This site on an SMI1/KNR4 family protein presents a mixed chemical problem: a partner meets exposed strand backbone, nonpolar side chains and clusters of charge on one surface.

Target sequence: MFVDAELLHIADTLKARELFPEAWCSFGESRLRAGELPEDPEVVARLLPGELDAEEIAGEDVLGRFLPLAAPEAREQLAWMGLHWPAVPELGLDLEYARTGVQMCINSTAEHEPAVGHAVYVHVRGGEDERAHHLAGLVGQAVIGPGEEGW

Starting minibinder: HPIFSMIGVAADMSPEEVKDTLRRLMELGLRGRGRAGYSREDVEEFLRYFRRKFERIEEFSPRERRRFRRRMRRYLRYIFPDEDFDGYFR

Modelled complex:
């Protein structure tokens, strides 16, 4: 399992330094370990926007470590890939291979463009949109539009 | 048409409710164990999809290009865990 996050806010970038010191951070064409980030907020501000690349994280630990980085006022996008959705026998949907992941967008479209509002996306096999309706129902939500090309 | 679909499942929510929804979905997906793996047809279909996207990579911004390469590397490592693809992307 791995996590991909964009760093748009100074405070969350400085948190990434503390929480994921071994993760890579990219700023334009430059790359450094999060633990090598400057402590000075004004220096960090000149680096932004950046991208955090935290790989090979244990699945159980990702939620506790990473969700605190998603500042509510920042434009952020987080994706978890390599999840396996449960079978839905009543819909003829097997566990066979599973799928893909979830994507959280705060103040952002799925394509990392500014947006008014927030969204969570599920990634499913093409032609299995009924699985997304089922997943949404399990978490007390509803599908908010047609499926788009996933990854 | 696509191999995978991306489908929005939360709207008109506070940032906290979005985070909670994400957490609950993650927990469901982490419990989805015991899969049989990918079929040969799935892998071939994914490779066609990957090739189509890579052919358009010059139309991406530098940020979009980095995201695409990272995601494709992660997909390939997930499907082919014994292969090293770092040389193809970085």
């Amino acid at each position: 399992m791995f996590v991909d996050a964009e760093l748009l806010h100074i405070a969350d970038t400085l948190k990434a330094r503390e929480l994921f010191p071994e993760a890579w951070c990219s700023f334009g064409e430059s790359r450094l370990r999060a633990g090598e980030l400057p402590e000075d907020p004004e220096v960090v501000a000149r680096l932004l926007p950046g991208e955090l690349d935290a790989e090979e994280i244990a699945g159980e630990d990702v939620l506790g470590r990473f969700l605190p980085l998603a500042a509510p006022e920042a434009r952020e996008q987080l994706a978890w890939m390599g999840l396996h959705w449960p079978a839905v026998p009543e819909l003829g949907l097997d566990l066979e291979y599973a799928r893909t992941g979830v994507q959280m967008c705060i103040n952002s479209t799925a394509e990392h463009e500014p947006a008014v509002g927030h969204a969570v996306y599920v990634h499913v096999r093409g032609g299995e949109d009924e699985r997304a309706h089922h997943l949404a129902g399990l978490v007390g939500q509803a599908v908010i539009g047609p499926g788009e090309e996933g990854w | 048409h696509p191999i995978f679909s991306m489908i929005g499942v939360a709207a008109d929510m506070s940032p906290e409710e979005v985070k909670d929804t994400l957490r609950r979905l993650m927990e469901l997906g982490l419990r989805g164990r015991g899969r049989a793996g990918y079929s040969r047809e799935d892998v071939e279909e994914f490779l066609r999809y990957f090739r189509r996207k890579f052919e358009r990579i010059e139309e991406f911004s530098p940020r979009e290009r980095r995201r695409f390469r990272r995601r494709m590397r992660r997909y390939l490592r997930y499907i082919f865990p014994d292969e090293d693809f770092d040389g193809y992307f970085r």

The binder begins with a strand paired against target V120 to V124, its first helix over nonpolar residues, and its arginine-rich third helix beside acidic ones. Every structure and outcome here is computed, with nothing measured in a lab.

The first variant, M6R with L22F, is predicted to bind the target better. On the binder's strand, R6 keeps methionine's packing and adds salt bridges to target E111 and E148. In the first helix, F22 retains target V102 and M104 while reaching L63, L78 and Q103. Charge pairing and fuller packing are both plausible contributors, and both substitutions carry forward.

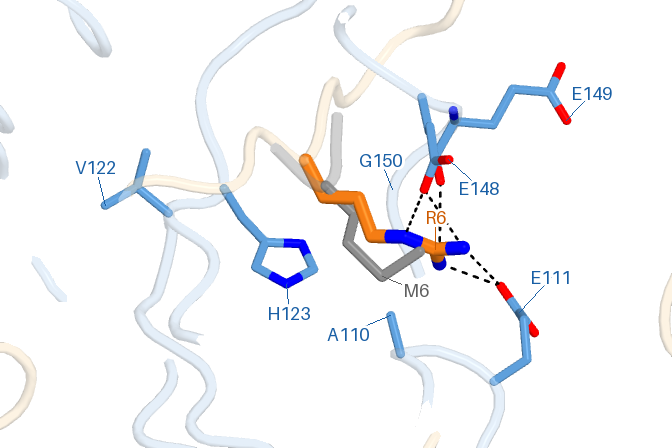
M6R beside target E111, H123 and E148, with the old side chain gray, the new one orange and target residues blue. The close-ups each come from a single predicted structure, whose polar contacts are dashed; the text follows the consensus of the predictions, so the two can differ.

Adding I3L, A11Q, R33Q and Y78Q is computed to be favorable. Binder L3 gains packing on target R99, and binder Q11 adds target A119. Binder Q78 trades packing on target M81 for a hydrogen bond to the G82 backbone, while position 33 stays peripheral. No single substitution can take the credit, and all four join the best design so far.

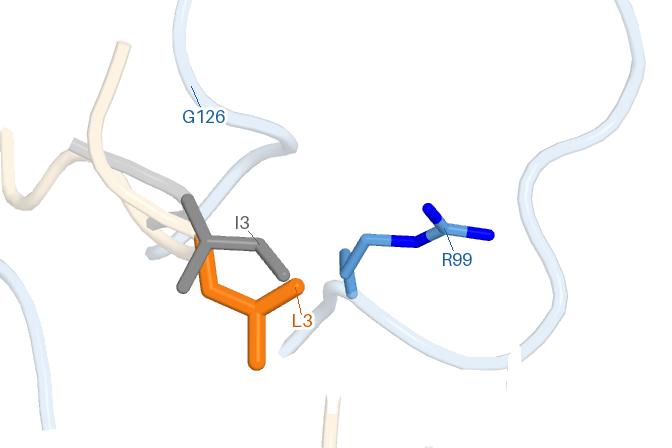
I3L near target R99 and G126.

Swapped into that design, L25V and R71K impair predicted binding. In the first helix, the shorter valine gains target W85 but loses V122 and L135, probably underfilling that patch. Binder K71 hydrogen-bonds to target H112, giving up arginine's packing on F2 and salt bridge with D4. Neither is kept.

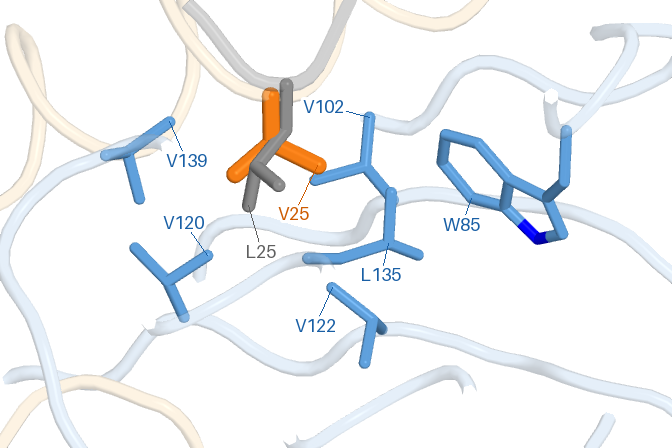
L25V among target W85, V122 and L135.

Following S14N, R23W, G34V and Y38W, the binder is expected to bind far more weakly. Binder W23 still rests on target L63 but cannot replace the salt bridge to D61, and binder loop residue 38 loses target Y97. Positions 14 and 34 only graze the target before and after. The set is dropped.

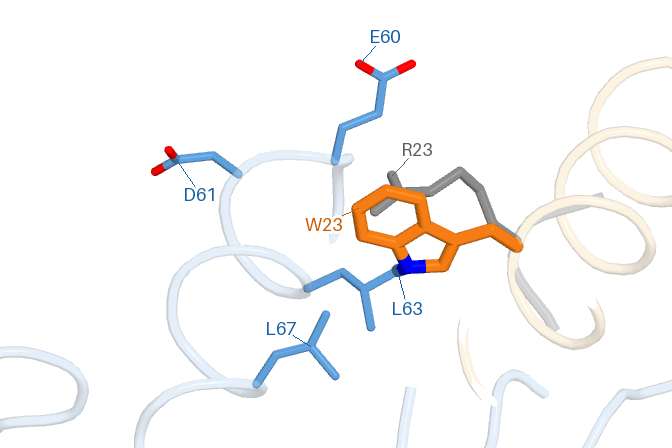
R23W near target D61 and L63.

The variant with F4Y, A10S, Q33L and R74Q is modelled as binding much worse and is discarded. Binder Y4 shifts its packing from target G150 and W151 to V124 and R125. Binder S10 loses the backbone hydrogen bond to target V120, and neutral Q74 forfeits salt bridges to target E55 and E56. Any of these could matter, whereas position 33 has little contact to lose.

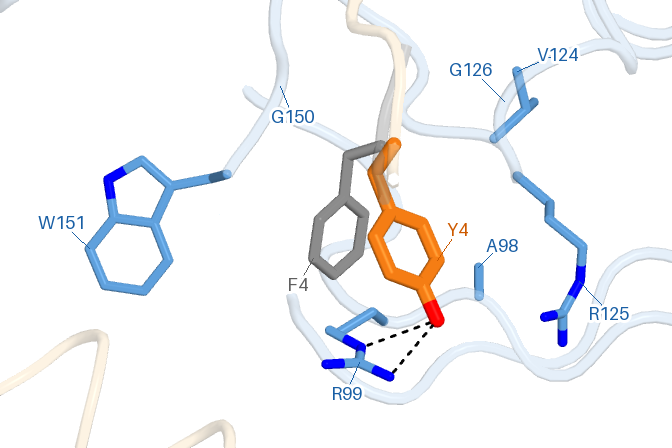
F4Y among target R99, V124, R125 and W151.

For A10F with R56E, the prediction is essentially no effect. Binder F10 packs against target Q141 instead of V120 but preserves the backbone bond to V120, suggesting that bulk is tolerable while the strand stays paired. In the second helix, E56 brings a like charge near target E149. The best design so far stands.

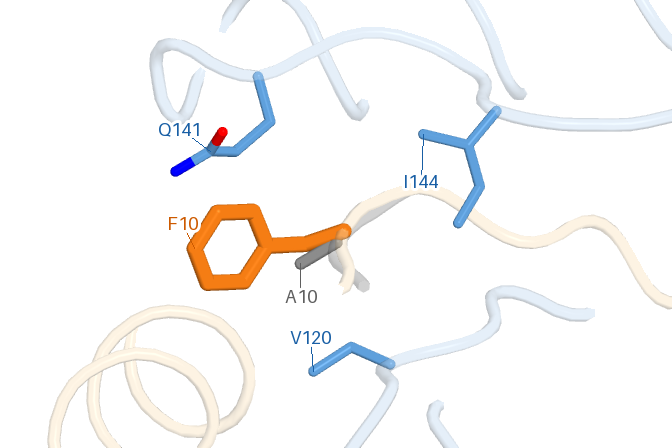
A10F near target V120, Q141 and I144.

Introducing R6M, E45K, F46Y and K53F sharply impairs modelled binding. Restoring methionine removes the salt bridges to target E111 and E148. The second-helix substitutions remove those to target R99 and E149, along with packing on A98 and R99. Lost charge pairing probably contributes, though no position is isolated, and none of the four stays.

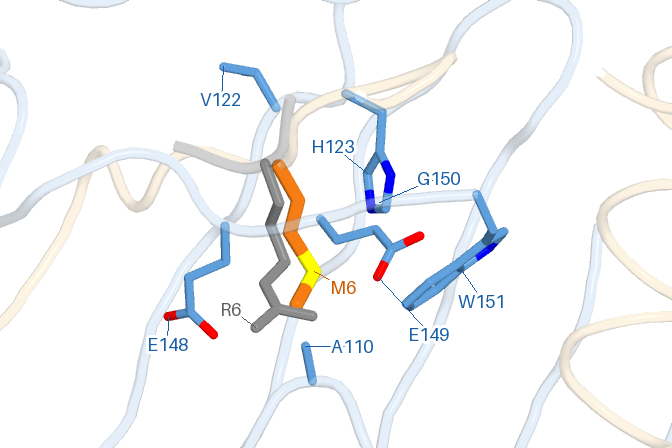
R6M beside target A110, H123 and E148.

With R24Y, L28S, A36P and R70Y, predicted binding is far weaker. In the first helix, Y24 gains target L138 as the small S28 lets go of it, while binder P36 keeps target Y97. Binder Y70 gains packing and backbone hydrogen bonds at target M1 and M81 but sacrifices salt bridges to D53 and E55. The new contacts apparently cannot offset the losses, and the variant is set aside.

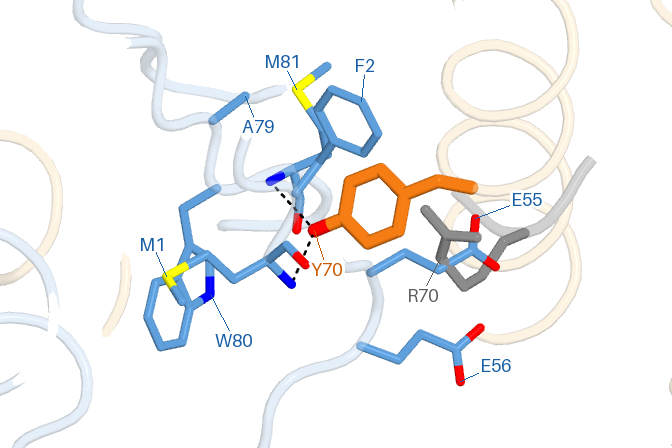
R70Y near target M1, E55 and M81, with the old binder laid onto the new pose.

The F4A, R6H, R66E and R74Y variant is expected to bind much worse. Binder A4 no longer packs against target G150 and W151, and binder H6 loses arginine's salt bridges and most of its packing. Both keep their backbone hydrogen bonds. In the third helix, E66 leaves target R31, and Y74 exchanges target E55 and E56 for M1 and M81. Nothing carries forward.

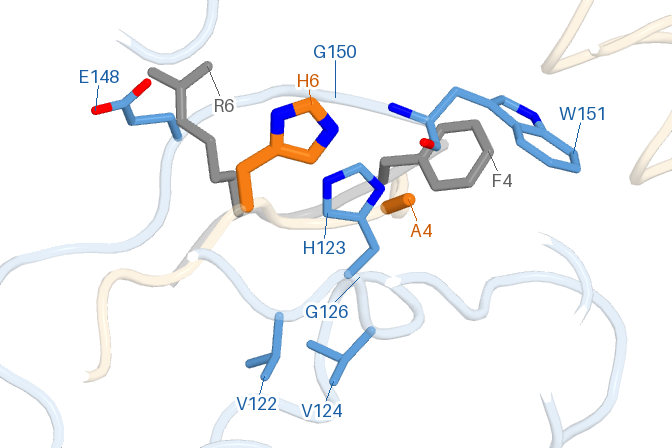
R6H and F4A near target H123, E148, G150 and W151.

Pairing L25V with D42E is computed to be unfavorable. Valine again gains target W85 at the cost of V122 and L135, while binder E42 moves its salt bridge from target R99 to R125. The repeated loss suggests that position 25 needs leucine's reach, although valine never appears alone. The pair is dropped.

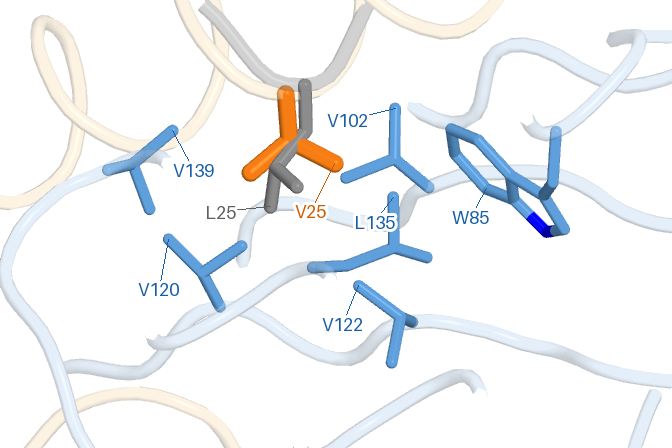
L25V beside target V102, V122, L135 and V139.

Placed in the best design so far, Q11N, L28K, D42K and Y49F greatly reduce predicted binding. Binder N11 loses target A119, and binder K28 puts a charge against nonpolar target L138. The charge reversal at 42 switches its partner from target R99 to E96, while binder F49 lacks the hydroxyl that bonds to the target G150 backbone. These effects cannot be separated, and all four substitutions are left behind.

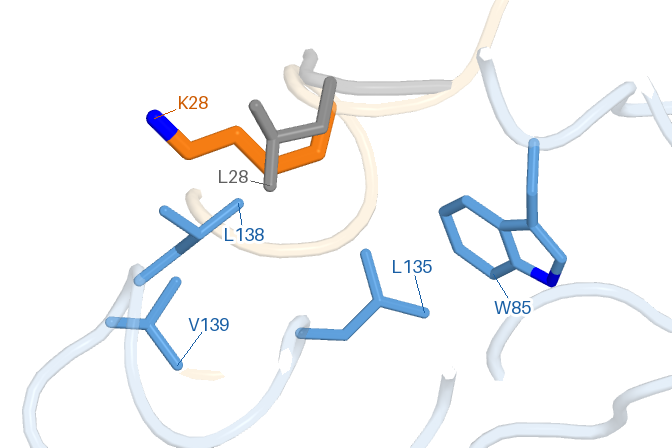
L28K near target W85, L138 and V139.

After A10Q and R74Y, the binder is modelled as binding more weakly. Binder Q10 touches target Q141, as phenylalanine does, but loses the backbone bond to V120. Binder Y74 lies against target M81, without the salt bridges to E55 and E56. Either loss could explain the result, and neither substitution stays.

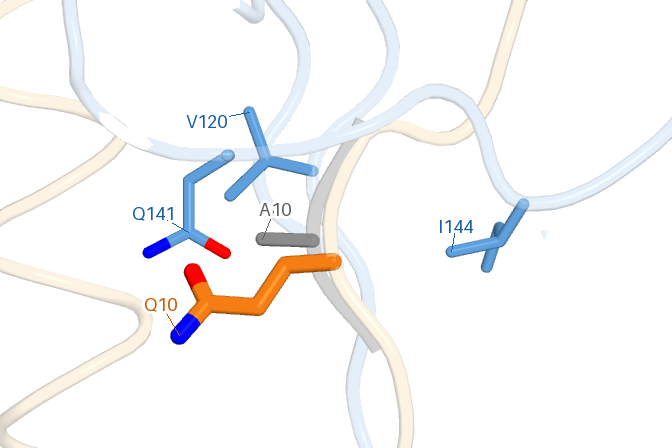
A10Q beside target V120 and Q141.

The P2R and M26L variant is predicted to bind about the same. Binder R2 adds hydrogen bonds to the backbone of target G147 and E148, and binder L26 extends its packing from target W80 to L63, L83 and V102. Binder H1 and D12 lose contacts, but the contacts alone do not clearly explain the tie. The best design so far is unchanged.

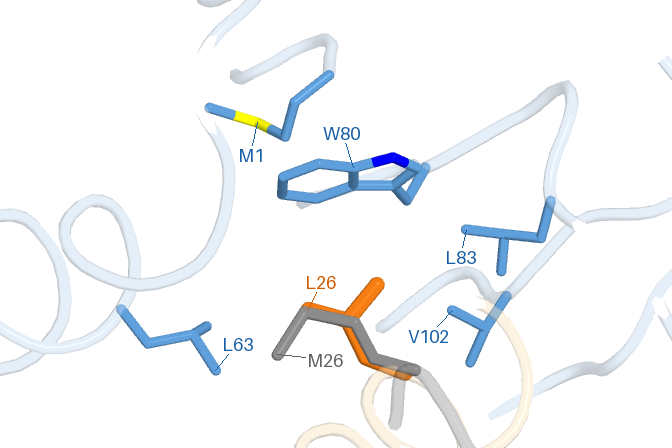
M26L among target L63, W80, L83 and V102.

For R71Y with Q78L, the computed effect is unfavorable. Both third-helix side chains now pack against target M81, and the tyrosine also reaches W151. The salt bridge to target D4 and the hydrogen bond to G82 disappear. Nonpolar contact seems a poor substitute here, and the pair is not adopted.

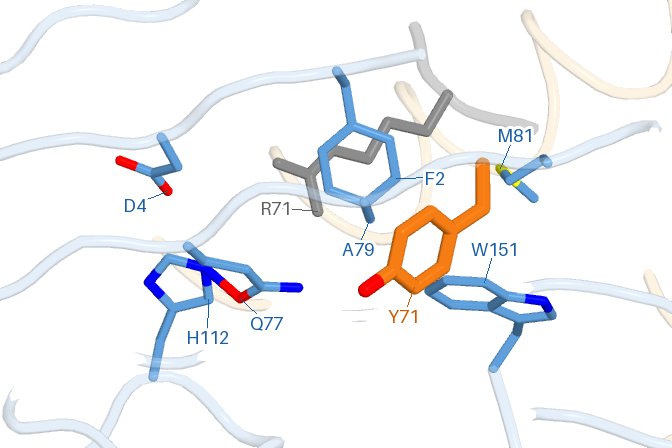
R71Y near target F2, D4, M81 and W151.

Bringing in V9Y and L30Q impairs expected binding. Binder Y9 reaches the backbone of target A132 and A136, but neighboring binder A10 loses its pairing with target V120, perhaps because the ring displaces the strand. Polar Q30 in the first helix largely withdraws from target W80 and L83. Neither is retained.

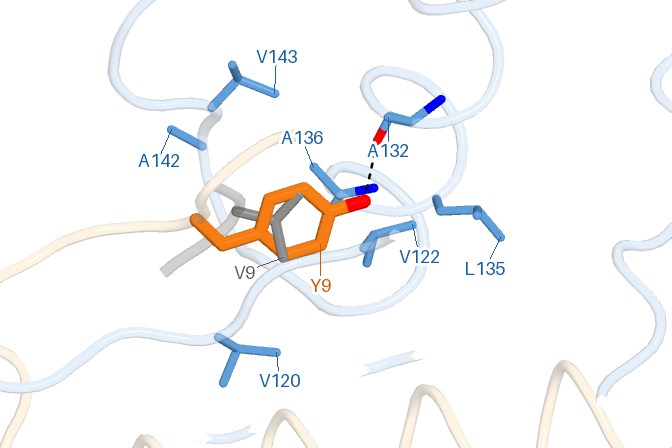
V9Y among target V120, A132 and A136.

Following R6N, P15S, R63Y and E64R, predicted binding is far weaker. Binder N6 keeps its backbone bond and packing on target H123 but loses the salt bridges to E111 and E148. Binder Y63 loses the bridge to target E51, while binder S15 still touches target H118. Removing like-charge contacts at binder 63 and 64 evidently does not compensate, and the variant is discarded.

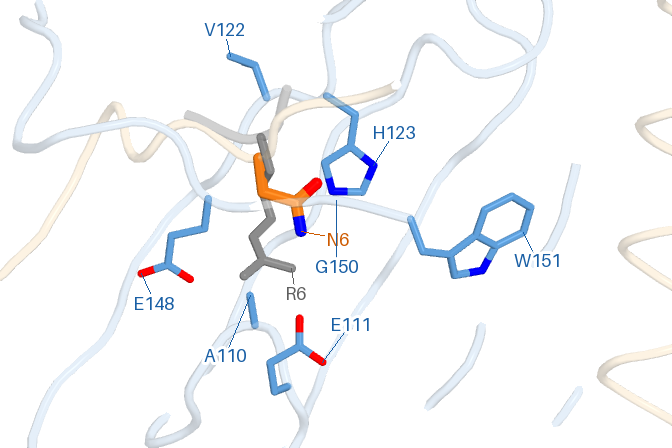
R6N beside target E111, H123 and E148.

The best design overall carries I3L, M6R, A11Q, L22F, R33Q and Y78Q. It is predicted to bind far better than the start, with a confidently modelled interface.

Final sequence: HPLFSRIGVAQDMSPEEVKDTFRRLMELGLRGQGRAGYSREDVEEFLRYFRRKFERIEEFSPRERRRFRRRMRRYLRQIFPDEDFDGYFR

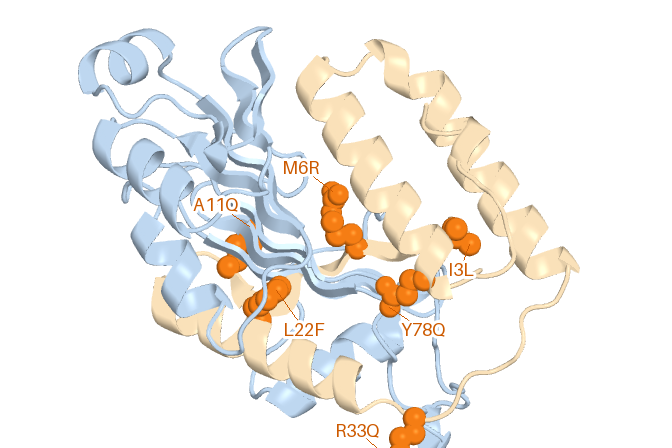
The final complex, with the target pale blue, the binder pale orange and side chains that differ from the start as orange spheres.

The predictions favor a binder strand that stays paired along target V120 to V124, with phenylalanine at 4 against target G150 and W151, arginine at 6 for target E111 and E148, and a compact valine at 9. Position 10 accepts alanine or phenylalanine, both of which preserve the pairing. In the first helix, they favor nonpolar side chains with enough reach: phenylalanine at 22 and leucine at 25, 28 and 30.

Around that core, the predictions favor complementary charge, with binder R23 facing target D61, binder D42 and E45 facing target R99, and binder R70, R71 and R74 facing the target's D4, D53, E55 and E56. Because substitutions always come in groups, these preferences remain inferences. The changes to avoid appear to be shortening the nonpolar anchors or making them polar, disturbing the strand pairing, and trading salt bridges for aromatic packing, even when the aromatic ring touches more of the target.